The starting design was an 83-residue minibinder that laid two helices against a hemerythrin-like domain-containing protein from the Cyanobacteriota/Melainabacteria group.

Target sequence: MKEVLKWDDKYLTDIEIIDSQHKKIFKCVNRLFDALEKLEEKEKILKLVNCLDFYTTEHFDTEEKYMIELDYPEYSEHKAAHTHFKHIYERIKHNYVYKYHKSVYVLAIHLNHTMADWLDYHLQNEDQRLAEFLRKKFKR

Starting design: EDLAELLRILLRLYLRLRLFSRDFRDALDEFREREDAKADDEEVEFFEELLAELKELIREILRLLIQAFEALDEELDDDDDDD

Modelled complex:
Amino acid sequence: MKEVLKWDDKYLTDIEIIDSQHKKIFKCVNRLFDALEKLEEKEKILKLVNCLDFYTTEHFDTEEKYMIELDYPEYSEHKAAHTHFKHIYERIKHNYVYKYHKSVYVLAIHLNHTMADWLDYHLQNEDQRLAEFLRKKFKR
Amino acid sequence: EDLAELLRILLRLYLRLRLFSRDFRDALDEFREREDAKADDEEVEFFEELLAELKELIREILRLLIQAFEALDEELDDDDDDD
């Protein structure tokens, strides 16, 4: 079992694009951990890190677009959560270049740990509140 | 060799602790929900402290993983620098 972040129906928003993006990020986190456990080559590890970065950015952009277009009342708080996480994530990447002597494994395990911790909370709290609002809007 | 084995052991320990931590959090949430208005604050606080200690242990293992990966990376670079 290589699932450092196990999917559960408690994360479902019932908004198909959001659920699809959440599941994709979970898959990337788990694939990255599996690659680390197998001590895969640095090129493969870095490719998985880049995929995680891409899908996370895509997901934040999707949610923020909905929040803006539909005048989500908690936009400022939800955006702040995304911004805070992005700052932590960029700080880790900065340390990869300047502190960790460009160690791809250190970058990967740090990013994987940070993402796994943050996703569990974010998906069950901020994203559930957004999903409730969106479901009401999409019924119309 | 030995470093790779250490890394595998640490990664397995890390994974097991994270899974246990999640199960512990789920159980504590279920306990709190069952005893919502009547939950003993001292019992909940005790369990929250245990969970905090578990999370700190996970951070310690992460630190060791970082050190071990840094050492592995230096070892690989030395091998690559061999003419």

All structures and effects on binding were computational predictions, not measurements.

On binder helix 1, L11, Y14 and L15 gathered around target F33, while R18 and D26 formed salt bridges with target D117 and K10, respectively. On helix 2, L62 met target H113, I66 lay against target V106 and H110, and F69 sat among target L39, Y105 and I109. Further along, D73 and D77 paired with target K42.

Each candidate was made from, and compared with, the best design so far, called the parent. Residues are the binder's unless marked as the target's.

## Candidate 1

L11N, R22N and I66V gave a large predicted loss, and the complex could not be modelled reliably. In the parent, L11 had rested against target F33 and E37, and R22 against target K6. A polar residue at 11 and a shorter one at 66 may have weakened hydrophobic packing on both helices.

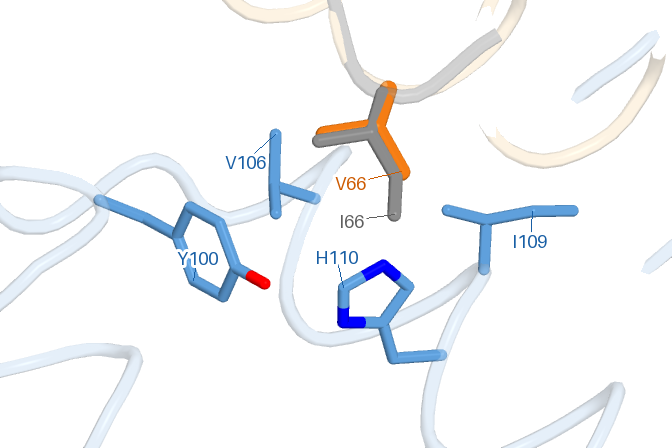
I66V near target Y100, V106, I109 and H110, with the old side chain gray, the new one orange and target residues blue. Throughout, dashed lines are the polar contacts of just the one model drawn; some don't hold up in repeat predictions, and the text doesn't count them.

## Candidate 2

L7F with F69Q was predicted to be strongly deleterious. No dependable binding arrangement emerged. L7 had only grazed target L39, whereas F69 had occupied a hydrophobic patch that probably suits a polar amide poorly.

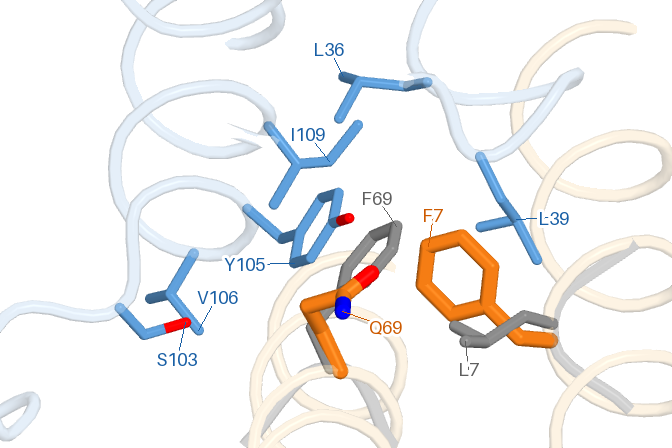
F69Q and L7F overlaid on the parent's pose, near target L36, L39, Y105 and I109.

## Candidate 3

R8V, R12H and I66M together were predicted to be neutral, and the parent was retained. M66 kept the contacts with target V106 and H110, suggesting that a flexible hydrophobic chain can replace isoleucine here. H12 gained hydrogen bonds to target K2 and E37, and V8 brushed target E37, with no net benefit.

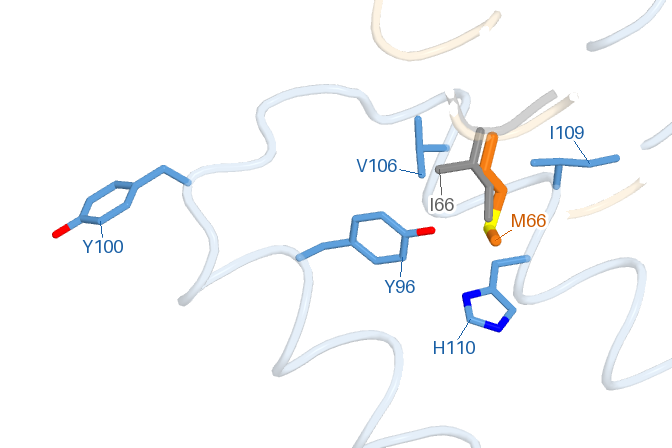
I66M beside target Y100, V106, I109 and H110.

## Candidate 4

With L7M and D73R, predicted affinity was much lower, and the binder's placement became uncertain. D73 had formed a salt bridge with target K42, so arginine may have brought repulsion to that site, although L7M could also have contributed.

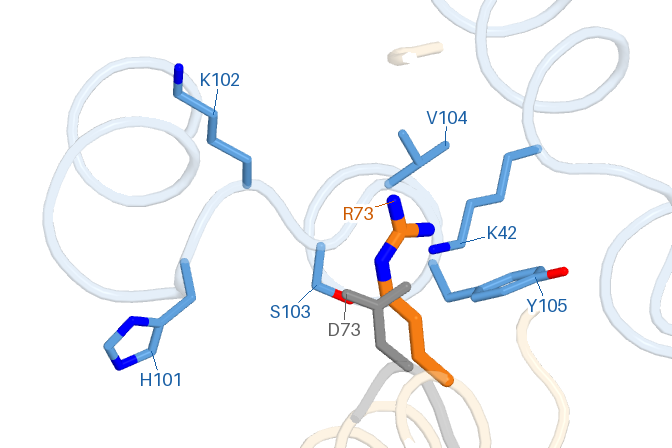
D73R superimposed on the parent's pose, near target K42, S103 and Y105.

## Candidate 5

R18K and L62E produced a large predicted loss, leaving no trustworthy model of the interface. Both original residues had touched target H113. Lysine may not reproduce arginine's hydrogen bonding, and glutamate would put a charge where leucine had supplied a nonpolar surface.

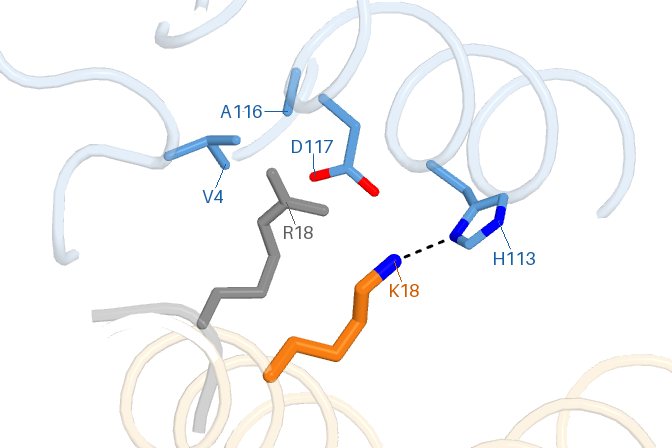
R18K with target V4, H113, A116 and D117.

## Candidate 6

The combination of A4N, R18N and I66H was predicted to be highly deleterious, and its contacts could not be assigned. A4 had been marginal to the interface. Asparagine at 18 could not keep the salt bridge to target D117, and histidine at 66 may have been too polar beside target V106.

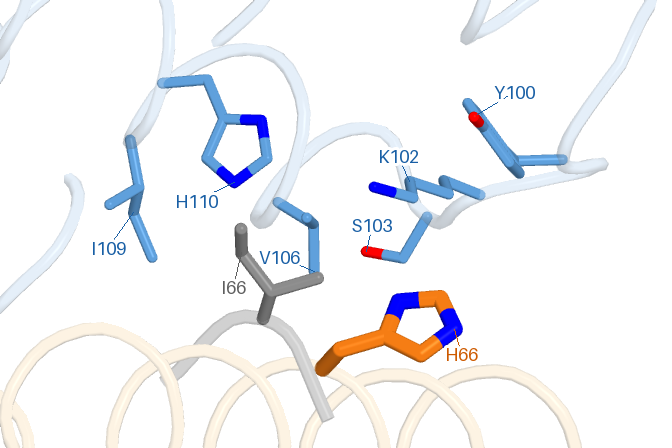
I66H among target Y100, V106, I109 and H110.

## Candidate 7

L19V alone gave a predicted gain and was carried forward. This helix 1 position lay at the rim, where leucine had skimmed target E3 and valine lightly touched target K2 and E3. Nearby, R18 gained contact with target V4, while R22 hydrogen-bonded to the backbone of target E3 and lost its like-charge pairing with target K6. The smaller side chain may have let the target's N-terminal segment settle against the helix.

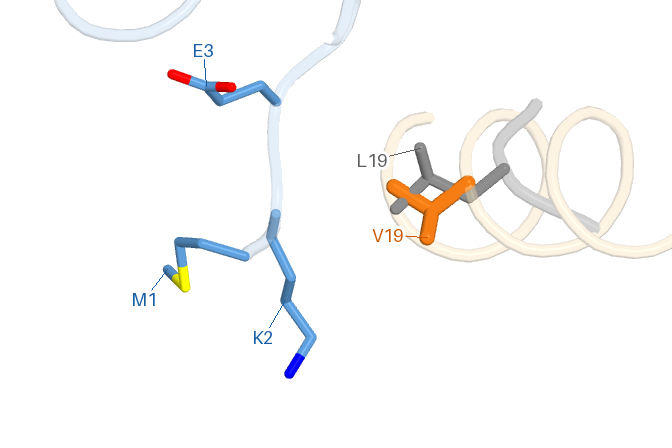
L19V next to target M1, K2 and E3.

## Candidate 8

Predicted affinity fell sharply with R8F and F69M, and no reliable complex was obtained. R8 and F69 had both leaned on target L39. Methionine is hydrophobic, but may not replace a flat ring against target Y105 and I109.

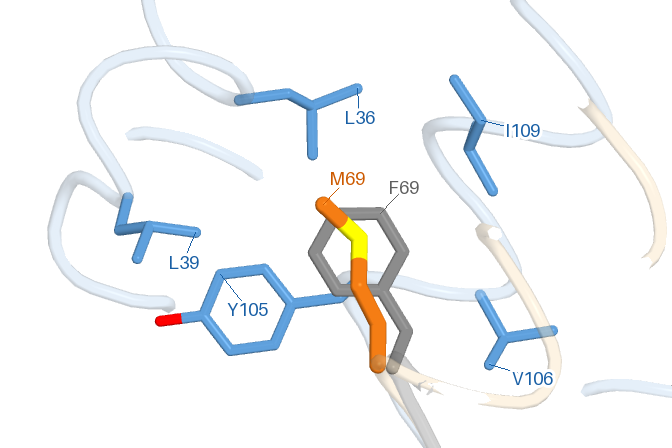
F69M laid onto the parent's pose, among target L36, L39, Y105 and I109.

## Candidate 9

L11F with E74R was predicted to be deleterious. F11 kept leucine's contacts with target F33 and E37 and also reached target L36 and I109, while position 74 had no stable partner before or after. The added contacts did not explain the loss.

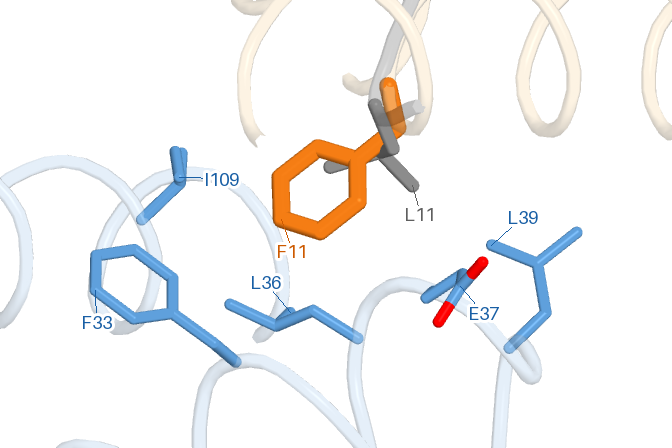
L11F facing target F33, L36, E37 and I109.

## Candidate 10

The single mutation L7N caused a large predicted loss, and the binder could no longer be placed with confidence. In the parent, L7 on helix 1 had rested on target L39. This small leucine-to-leucine contact appeared to matter, presumably because a polar amide covers such a surface poorly.

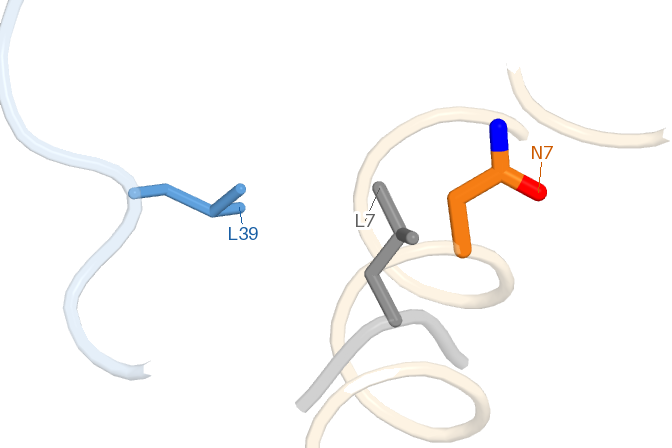
L7N beside target L39.

## Candidate 11

F69Y, D73E and D77E made predicted affinity much lower. Y69 stayed against target Y105 and I109, but exchanged contact with target L39 for a hydrogen bond to the backbone of target L36. E73 kept the salt bridge to target K42, and E77 lost a faint contact there. R22 also lost its hydrogen bonds to the target backbone. The added hydroxyl may have suited the hydrophobic patch poorly, though it was not tested alone.

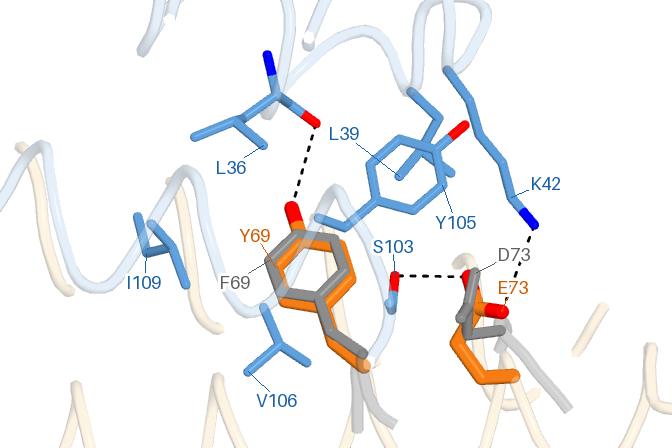
F69Y and D73E with target L36, L39, K42, S103 and Y105.

## Candidate 12

A large predicted loss followed R8E, E70R and L76I, with the binding geometry left unresolved. R8 had contacted target L39, E70 had met target Y100, and L76 had just reached target K42. The two charge reversals may have disturbed the edges of the interface.

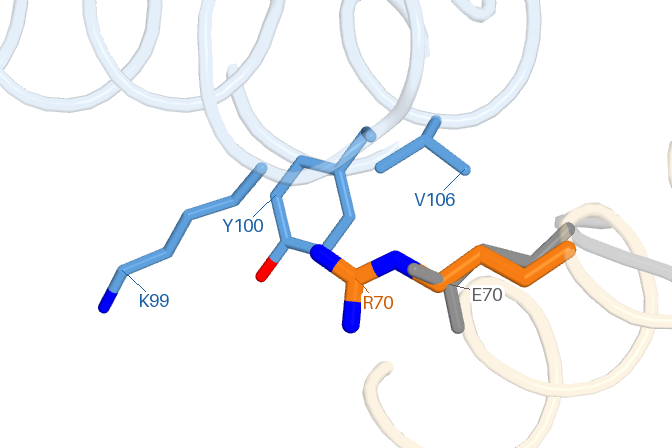
E70R placed on the parent's pose, near target K99, Y100 and V106.

## Candidate 13

R18A, F69L and E70V were predicted to be strongly deleterious, and yielded no credible docked structure. Alanine removed the group that had bonded to target H113 and D117, while the other mutations altered side chains facing target Y105 and Y100. Their separate costs were unknown.

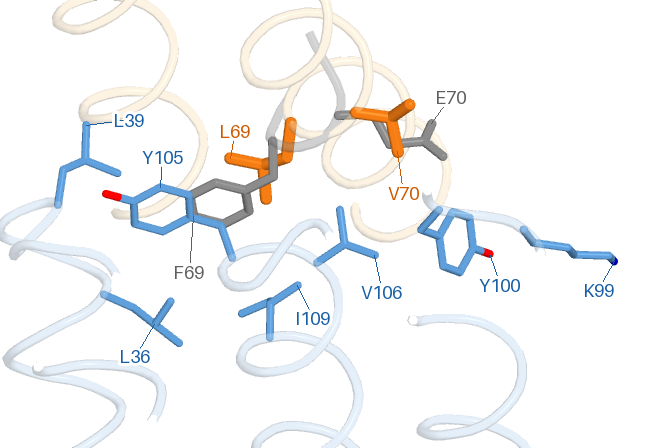
F69L and E70V near target L39, Y100, Y105 and I109.

## Candidate 14

For L15I, R16Y and F69L, predicted affinity was lower. I15 held target F33 and gained target E37 but released target K2, E3 and V4. L69 traded target L39 for target V106. These shifts may have outweighed the removal of R16's positive charge from beside target K2.

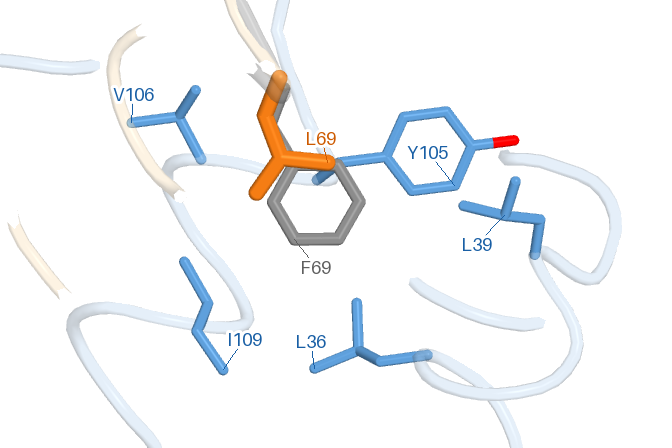
F69L among target L39, Y105, V106 and I109.

## Candidate 15

L15R, S21Y and R22N were predicted to be beneficial, and all three entered the parent. Like leucine, R15 lay against target V4 and F33, but it added salt bridges to target D34 and E37 and a hydrogen bond to the backbone of target K2. Arginine's nonpolar stem and charged tip plausibly suited this hydrophobic spot with its acidic border, although the mutation was not isolated. Y21 had no lasting contact, N22 kept a hydrogen bond to the backbone of target V4, and D23 gained a salt bridge to target K2.

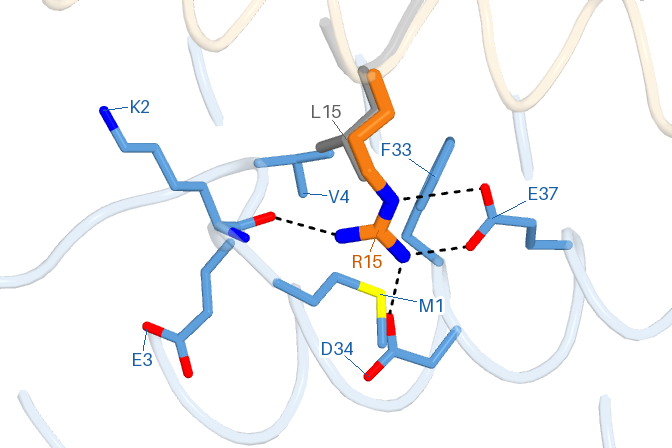
L15R with target K2, V4, F33, D34 and E37.

## Candidate 16

R25S and L72Y brought a predicted gain, and both were kept. S25 gave up a salt bridge with target D120 but removed a positive charge near target K10. Y72 lay against target Y105, as leucine had, and F69 gained contact with target L36. Reduced repulsion, aromatic packing or both could account for the result.

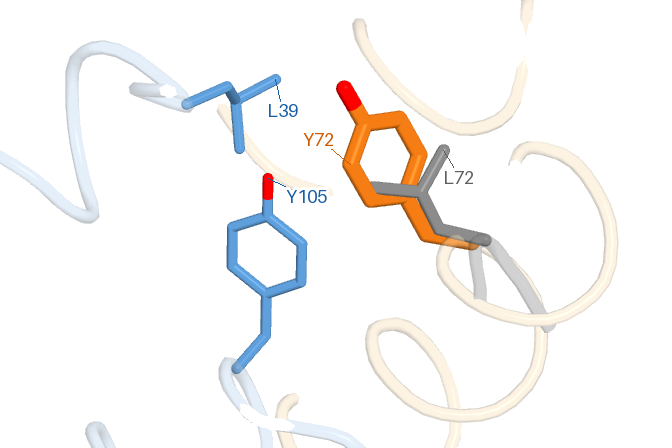
L72Y beside target L39 and Y105.

## Candidate 17

Predicted affinity was essentially unchanged by R59N, D73Q and D77N, which were not adopted. The salt bridges to target K42 disappeared, though Q73 still touched target S103, while N59 and R18 gained hydrogen bonds to target H113. Either the bridges contributed little or the new bonds compensated.

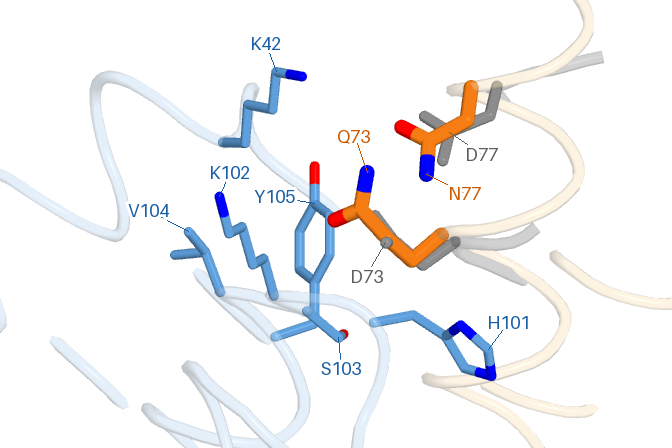
D73Q and D77N near target K42, S103 and Y105.

## Candidate 18

D78R was predicted to be neutral, so the parent stood. Neither residue at this helix 2 position made a persistent target contact, which probably explains why the charge reversal was tolerated.

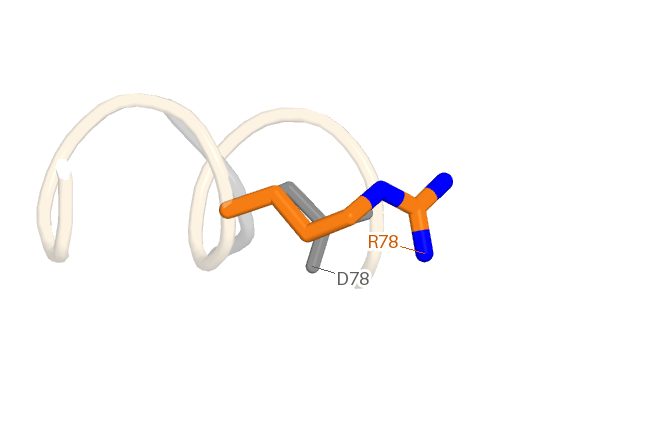
D78R, with no target residue near enough to be drawn.

## Final design

Candidate 16 was the best overall, carrying L15R, L19V, S21Y, R22N, R25S and L72Y. Its predicted affinity was much higher than that of the starting design, and its interface was modelled with confidence.

Final sequence: EDLAELLRILLRLYRRLRVFYNDFSDALDEFREREDAKADDEEVEFFEELLAELKELIREILRLLIQAFEAYDEELDDDDDDD

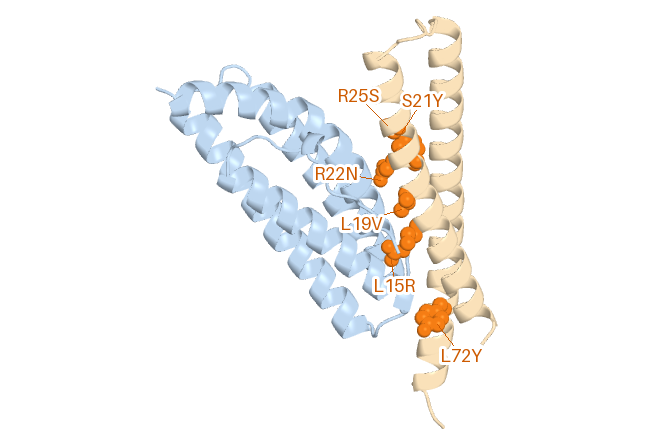
The final complex, with the target pale blue, the binder pale orange and side chains that differ from the start as orange spheres.

## What the predictions favored

The predictions favored a hydrophobic face spanning both helices. On helix 1, that meant leucine at 7 against target L39, with L11 and Y14 against target F33. On helix 2, it meant leucine at 62 by target I109 and H113, isoleucine or methionine at 66 by target V106 and H110, and phenylalanine at 69 among target L36, L39, Y105 and I109.

Around this face, they favored the smaller valine at 19 and, as parts of combined changes, arginine at 15 reaching target D34 and E37, tyrosine at 72 against target Y105, and an uncharged residue at 25 near target K10. Acids at 73 and 77 paired with target K42, though amides were tolerated in one combination.

The clearest thing to avoid was polar asparagine at 7. Every candidate that replaced L11, R18 or F69 also showed a predicted loss, as did the one placing arginine at 73 near target K42, but each carried other mutations, so those warnings were less certain.